The target is a type II toxin-antitoxin system RelE/ParE family toxin from Pseudomonadota.

Target sequence: MKIVYLESAGDDLLWMRQYYESVFPEGRSRAQKQFHAVENLLLANPFIGHETHRKSVREFSIPKTPFSFIYRVWPERIEVLRVWDERQNRSILDD

Starting antibody Fv, with VH and VL each numbered sequentially: VH: EVQLVESGGGLVQPGGSLRLSCAASGFSISDDSIHWVRQAPGKGLEWVAEFDPYLDKTYYADSVKGRFTISADTSKNTAYLQMNSLRAEDTAVYYCARGELLFPRESGLSDFDYWGQGTLVTVSS VL: DIQMTQSPSSLSASVGDRVTITCRASQSIRKYLAWYQQKPGKAPKLLIYSTSTLQSGVPSRFSGSRSGTDFTLTISSLQPEDFATYYCQQGYSEPSTFGQGTKVEIK

Structure prediction before any mutation:
């Protein structure tokens, strides 16, 4: 089992990097640890995220950050569709 | 402020050994990957090794596999490159660099946002 | 291994010139391409990551673009401090690989 970040998540990851470089640098170390802890949790428990209104798409919040994994489970991999900043308009996410 | 400071370079005979150090400050080496990248005199950049603290794994270029070992001591916030069986073609400035781990890898490396000043290793008779 | 073919190997230019450097990947690296600037006796400095995103503190005259596996670094109006060697780097697949470099010299 492995985690794969789809190109659709690319801008989200860039925003997350920019956020912790420019907006909230004091939170970077904790966010790093939480991000990787959630990756490990999803690998161990792929279905732990709650189902969304979109078919086969699940959501799991990264603790103590404004970000969530928006992902899909396959037999051999977890596909991350978005790493979504929950402070943004959720209608953009549903597009 | 993120800083990386290499040390331990010098003159060594072929077949000899050296250990390089990369002292990090402004971030924890348990949070981001550390890479070694070398540059032979008048030549381009060559990636050498990576320590991935998330996977607790090490990776090496084919040119150094079996001879070089990267390691980390989180209590000292320092990474090391143990270089054994040195050859003339290992002569280079050795940089340590930070790899971005907030940008996750499927099967590869991130970019290198901070670099040390480099330490020169010269392998000659 | 993914090979990065950089061109030209060197170029001469005047202050104010538009400079273009290209880098071709031997296979898809998606957008995971970075550009570095290196001055003599100094460590490389990250300019651009993820094809077109400027690193903090990098002047807006630097830009990056992609067409398939072809990547371009553009300096829109060359300044005296831009005379350096430029490298592309793929950060998509192990082992990470660099282009051979492009030396930008003052005419």
């Amino acid at each position: 089992m492995k985690i794969v970040y789809l190109e659709s998540a690319g801008d989200d990851l860039l925003w997350m990097r920019q956020y912790y470089e420019s907006v909230f640098p004091e939170g970077r170390s904790r966010a790093q640890k939480q991000f990787h802890a959630v990756e490990n949790l999803l690998l161990a428990n792929p279905f732990i995220g709650h189902e969304t209104h979109r078919k086969s798409v699940r959501e799991f919040s990264i603790p103590k950050t404004p970000f969530s994994f928006i992902y899909r489970v396959w037999p051999e991999r977890i596909e991350v569709l978005r790493v979504w900043d929950e402070r943004q308009n959720r209608s953009i996410l549903d597009d | 402020e993120v800083q990386l400071v290499e040390s331990g370079g010098g003159l060594v005979q072929p077949g000899g050994s050296l250990r390089l150090s990369c002292a990090a400050s402004g971030f924890s080496i348990s949070d981001d990957s550390i890479h070694w990248v070398r540059q032979a005199p008048g030549k381009g950049l060559e990636w050498v090794a990576e320590f991935d603290p998330y996977l607790d794994k090490t990776y090496y270029a084919d040119s150094v596999k079996g001879r070089f070992t990267i390691s980390a001591d989180t209590s000292k916030n320092t990474a090391y490159l143990q270089m054994n069986s040195l050859r003339a073609e290992d002569t280079a400035v050795y940089y340590c660099a930070r790899g971005e781990l907030l940008f996750p890898r499927e099967s590869g490396l991130s970019d290198f946002d901070y670099w040390g000043q480099g330490t020169l290793v010269t392998v000659s008779s | 291994d993914i090979q990065m073919t950089q061109s030209p190997s060197s170029l001469s230019a005047s202050v104010g010139d538009r400079v273009t450097i290209t880098c071709r990947a031997s296979q898809s690296i998606r957008k995971y391409l970075a550009w570095y600037q290196q001055k003599p006796g100094k460590a490389p400095k990250l300019l651009i990551y993820s094809t077109s995103t400027l690193q903090s503190g990098v002047p807006s005259r630097f830009s990056g673009s992609r067409s398939g596996t072809d990547f371009t670094l553009t300096i829109s109006s060359l300044q005296p401090e831009d005379f350096a060697t430029y490298y592309c780097q793929q950060g998509y697949s192990e082992p990470s690989t660099f282009g051979q470099g492009t030396k930008v010299e003052i005419k």

All structures and effects described here come from computation, and none has been measured in an experiment.

What does VH p.Tyr54Ile + VL p.Gln55Tyr do to the starting template? In CDR-H2, Tyr54 lies against target His36 and Asn40 and hydrogen-bonds to Glu39 and Asn40; in CDR-L2, Gln55 grazes target Arg17 and Glu21. Predicted binding is about the same, so the template stays. VH Ile54 keeps only the His36 contact, while VL Tyr55 rests on Glu21. The lost hydrogen bonds may matter little, or the substitutions may offset each other.

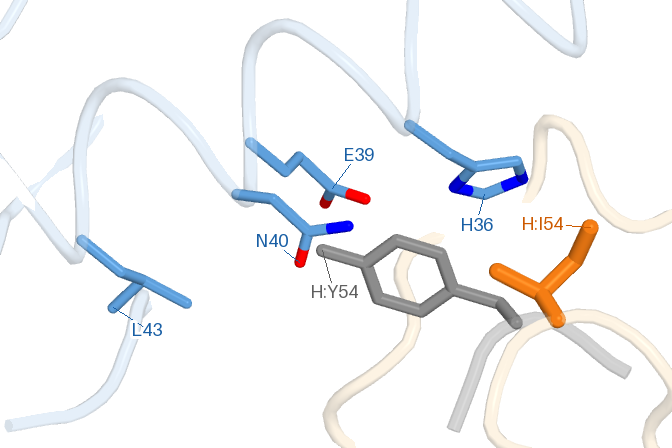
VH p.Tyr54Ile near target His36, Glu39 and Asn40, with the old side chain gray, the new one orange and target residues blue. These views use one predicted model apiece and draw its polar contacts as dashes; the description keeps to bonds found in a majority of the models.

How does VH p.Glu100Gln + p.Leu102Phe fare in CDR-H3? Glu100 forms salt bridges with target Arg17 and Arg28 but sits near the like-charged Glu21, and Leu102 touches target Met16 and Gln32. This candidate is predicted to bind more tightly and becomes the template. VH Gln100 hydrogen-bonds to Arg17, and VH Phe102 spreads across the helical residues Met16, Arg17, Tyr20, Ala31, Gln32 and Phe35. Fuller packing and relief of repulsion could both contribute.

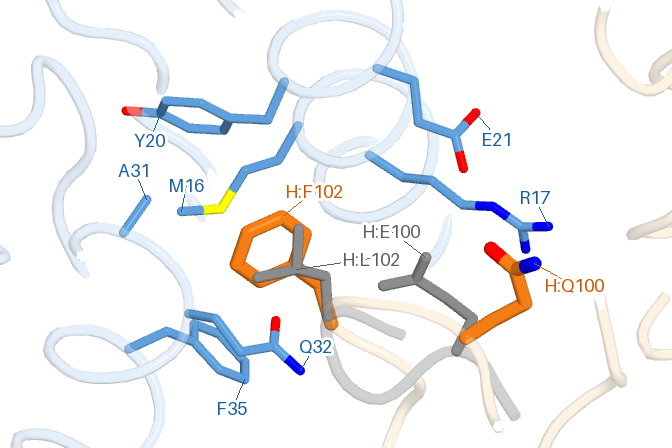
VH p.Glu100Gln + p.Leu102Phe among target Met16, Arg17, Tyr20, Glu21, Gln32 and Phe35.

What follows from VL p.Thr53Asn + p.Gln55Lys? In CDR-L2, Thr53 only brushes target Leu14 and Gln18, as Gln55 does target Arg17. The prediction hardly moves, and neither substitution is kept. VL Asn53 gains a hydrogen bond to Gln18 and VL Lys55 a salt bridge with Glu21, but water may compete for such polar contacts.

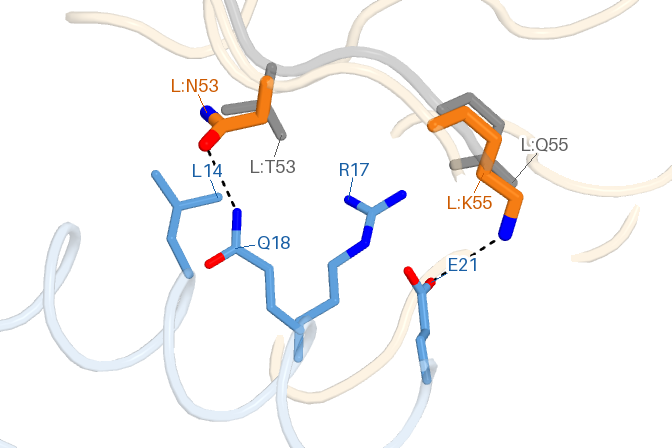
VL p.Thr53Asn + p.Gln55Lys beside target Leu14, Arg17, Gln18 and Glu21.

What about a charge reversal in CDR-L1, VL p.Arg30Asp? Arg30 hydrogen-bonds to the backbone of target Tyr5 and Leu6 and leans on Glu7. The candidate is predicted to bind more weakly and is dropped. VL Asp30 loses those hydrogen bonds and sets its negative charge beside Glu7, a likely cost in this pose.

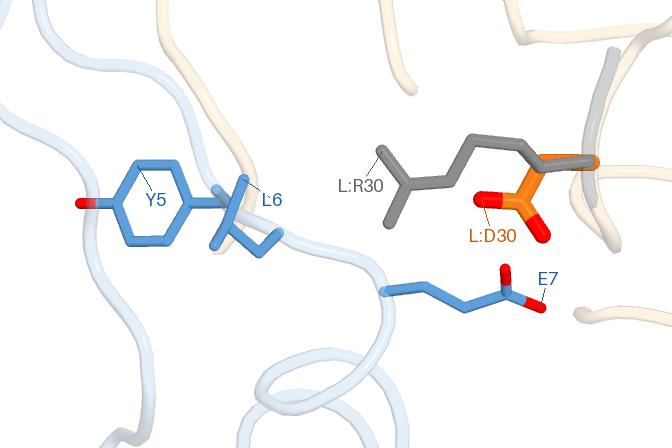
VL p.Arg30Asp next to target Tyr5, Leu6 and Glu7.

How does CDR-H3 respond to VH p.Glu106Ile? Glu106 hydrogen-bonds to the backbone of Tyr5, on a target strand. Weaker binding is predicted, so the template stands. VH Ile106 merely skims target Ile3; here it seems to give up a polar contact without finding a surface to cover.

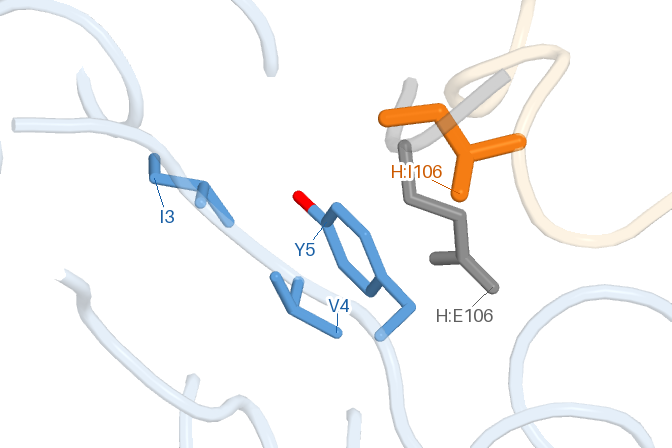
VH p.Glu106Ile near target Ile3, Val4 and Tyr5.

What happens with VH p.Tyr54Gln? In this template, Tyr54 lies along target Gln32, Lys33 and His36. This candidate is predicted to bind more weakly and is set aside. VH Gln54 touches only His36. Isoleucine did likewise in an earlier pair without a net loss, so this helix face may prefer a more hydrophobic partner than glutamine.

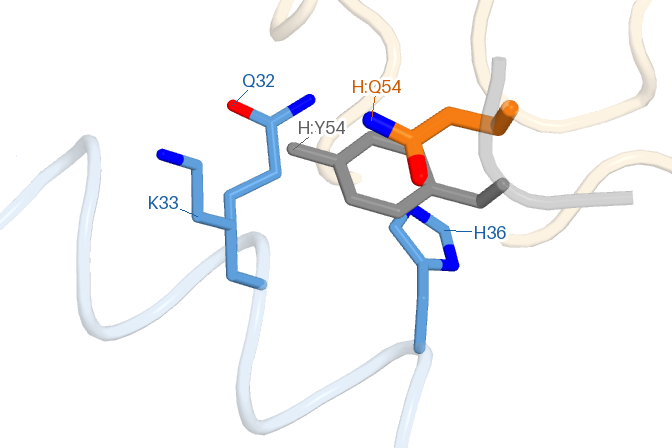
VH p.Tyr54Gln against target Gln32, Lys33 and His36.

What is the effect of VH p.Asp111Tyr, at a CDR-H3 residue that forms a salt bridge with target Arg17? The candidate is predicted to bind far more weakly and is discarded. It cannot be placed reliably, so its contacts are unknown. Losing the negative partner for Arg17, perhaps with crowding by the ring, is a plausible cause.

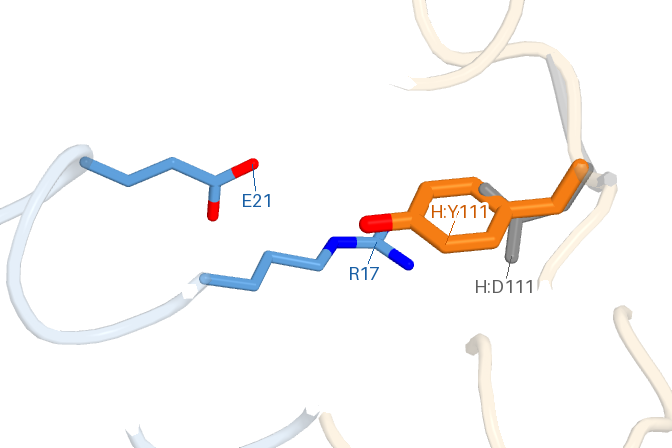
VH p.Asp111Tyr laid onto the template's pose, near target Arg17 and Glu21.

What does VH p.Phe103Pro do, at a CDR-H3 residue with no consistent target contact? It is predicted to bind far more tightly and becomes the template. The pose shifts: VH Pro103 settles against target Met16 and Arg17, and neighboring Phe102 gains packing and a backbone hydrogen bond with target Arg28. Proline restricts the backbone and may hold the loop in a shape that fits these helices.

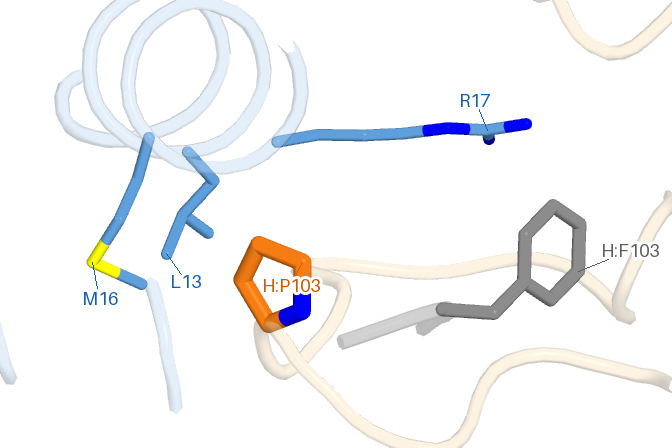
VH p.Phe103Pro near target Leu13, Met16 and Arg17, with the old binder laid onto the new pose.

Where does VL p.Lys31Thr + p.Gln55Arg lead? Lys31 in CDR-L1 lightly touches target Gly10 and Leu14, and Gln55 is just within reach of target Arg17 and Glu21. Predicted binding is essentially unchanged, and the template is retained. VL Thr31 makes no lasting contact, while VL Arg55 pairs with Glu21. As with lysine, that salt bridge brings no evident benefit.

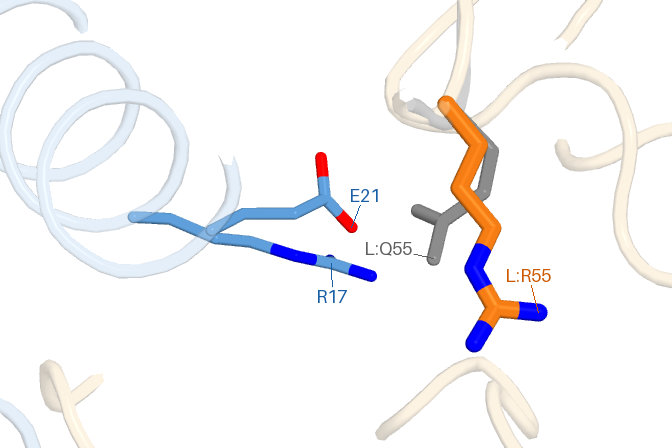
VL p.Gln55Arg beside target Arg17 and Glu21.

How does VH p.Pro103Phe + p.Arg105Gly compare? Pro103 sits on target Met16 and Arg17, while Arg105 grazes target Tyr5 and Leu13. Predicted binding is much weaker, and the pair is dropped. VH Phe103 just reaches Leu13, Gly105 has no stable contact, and Phe102 loses its hold on target Arg28. This fits a loop-shaping role for proline, though the flexible glycine may share the blame.

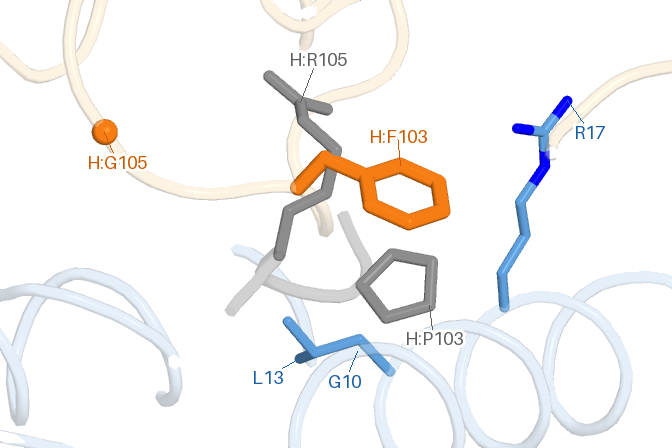
VH p.Pro103Phe + p.Arg105Gly near target Gly10, Leu13 and Arg17, with the old binder laid onto the new pose.

What comes of VH p.Asp31Leu + VL p.Arg30His? Asp31 in CDR-H1 contacts target Gln32 through packing and a backbone hydrogen bond, and Arg30 now forms a salt bridge with target Glu7. The candidate is predicted to bind about as tightly as the template, which stays. VH Leu31 preserves both contacts, while VL His30 has no steady partner. The Glu7 salt bridge therefore looks dispensable in this pose.

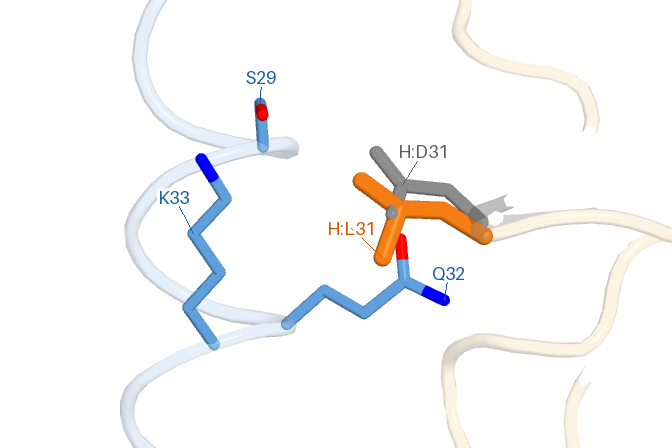
VH p.Asp31Leu near target Ser29, Gln32 and Lys33.

What about VH p.Arg98Lys + p.Asp111Arg in CDR-H3? Arg98 lies near the like-charged target Arg28, and Asp111 pairs with target Arg17. This candidate is predicted to bind far more weakly, with no trustworthy pose, and is discarded. VH Arg111 would face Arg17 with a matching charge. The lysine's share is unknown, but both candidates lacking Asp111 suggest that its salt bridge matters.

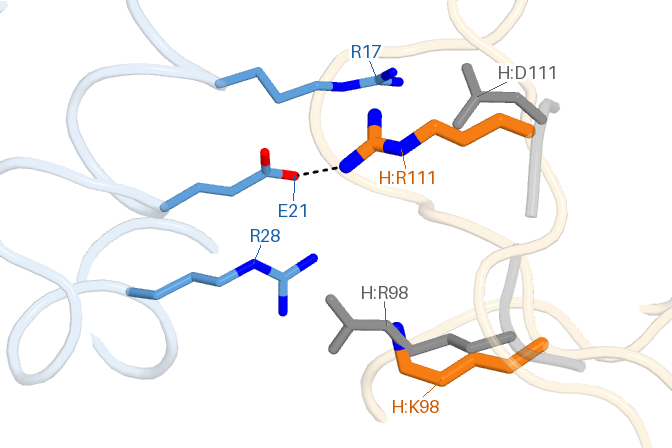
VH p.Arg98Lys + p.Asp111Arg near target Arg17, Glu21 and Arg28.

How does VH p.Glu106Ile + VL p.Arg30Asp behave on the present template? Glu106 now lies against target Tyr5, Leu6 and Glu7, and Arg30 pairs with target Glu7. The candidate is predicted to bind more tightly and becomes the template, although each substitution alone was unfavorable earlier. VH Ile106 covers the same residues and reaches Leu13, while VL Asp30 still faces Glu7's like charge. The shifted pose may give isoleucine a hydrophobic surface it previously lacked, but the two contributions cannot be separated.

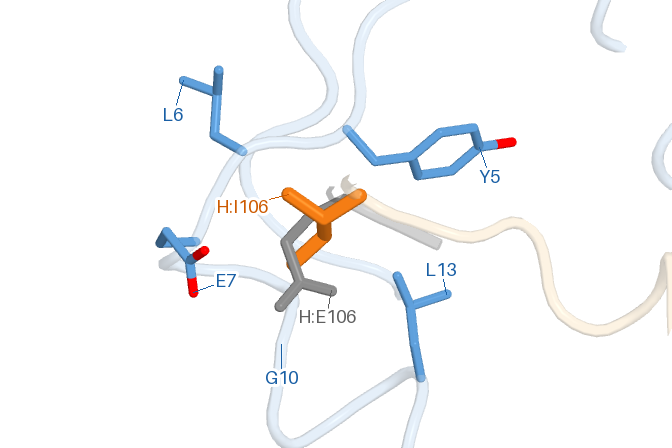
VH p.Glu106Ile among target Tyr5, Leu6, Glu7 and Leu13.

What results from VH p.Phe102Gln + VL p.Thr53Trp? Phe102 nestles among target Met16, Tyr20, Arg28, Ala31, Gln32 and Phe35, and Thr53 rests on target Leu14 and Gln18. Much weaker binding is predicted, and the template is kept. No dependable pose emerges. Glutamine probably suits this largely hydrophobic pocket poorly, though the bulky tryptophan could also interfere.

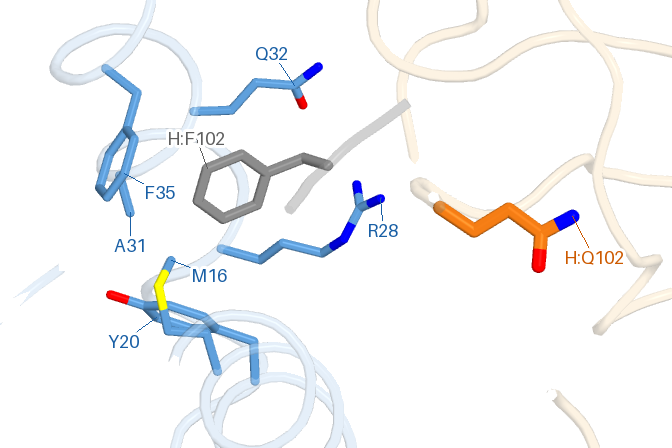
VH p.Phe102Gln laid onto the template's pose, among target Met16, Tyr20, Arg28, Ala31, Gln32 and Phe35.

What does VL p.Ser56Tyr do in CDR-L2, where Ser56 hydrogen-bonds to target Ser22? Predicted binding stays about level, and the substitution is not adopted. VL Tyr56 lies against Ser22 instead, apparently an even trade of a hydrogen bond for packing.

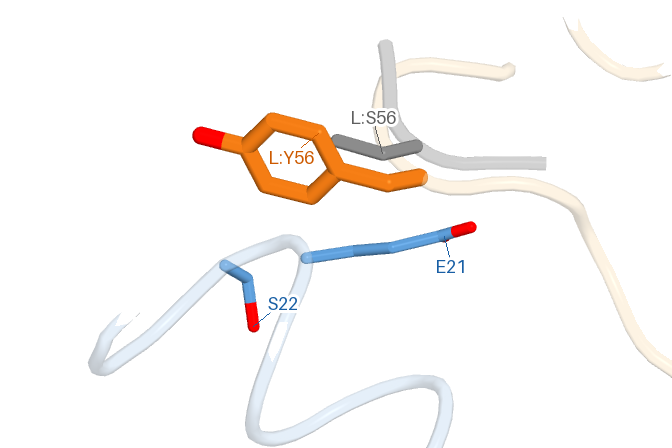
VL p.Ser56Tyr beside target Glu21 and Ser22.

The best design overall carries VH p.Glu100Gln + p.Leu102Phe + p.Phe103Pro + p.Glu106Ile + VL p.Arg30Asp. It has a confidently modelled interface and is predicted to bind far more tightly than the starting antibody.

Its sequence: VH: EVQLVESGGGLVQPGGSLRLSCAASGFSISDDSIHWVRQAPGKGLEWVAEFDPYLDKTYYADSVKGRFTISADTSKNTAYLQMNSLRAEDTAVYYCARGQLFPPRISGLSDFDYWGQGTLVTVSS VL: DIQMTQSPSSLSASVGDRVTITCRASQSIDKYLAWYQQKPGKAPKLLIYSTSTLQSGVPSRFSGSRSGTDFTLTISSLQPEDFATYYCQQGYSEPSTFGQGTKVEIK

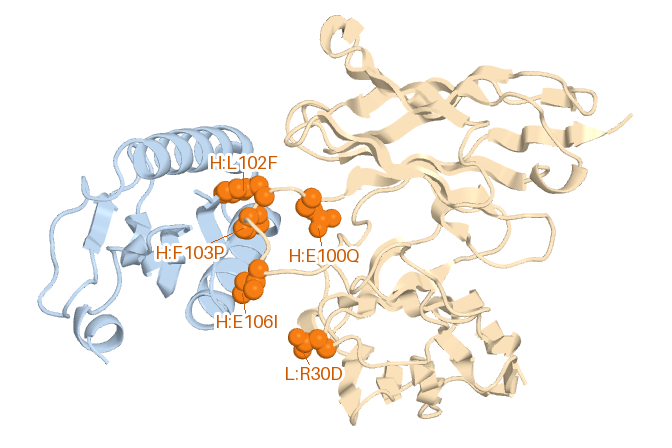
The whole final complex, with the target pale blue, the binder pale orange and side chains that differ from the start as orange spheres.

The predictions favor an interface carried by CDR-H3: an aromatic ring at VH 102 between the target's Met16, Tyr20, Ala31 and Phe35, proline at VH 103 against Met16 and Arg17, and aspartate at VH 111 to pair with Arg17. Neutral glutamine fits at VH 100, and isoleucine at VH 106 suits target Tyr5, Leu6 and Leu13 in the pose that accompanies Pro103, though both were gained in pairs. VH 54 appears to favor an aromatic or hydrophobic side chain against target His36.

The predictions argue against replacing VH Asp111 or Pro103, or putting glutamine at VH 54 or, less certainly, VH 102. Extra CDR-L2 contacts with target Gln18, Glu21 and Ser22 offer little predicted gain. Aspartate at VL 30 is favored only alongside VH Ile106 in the shifted pose, so a substitution is best judged on the template that will carry it.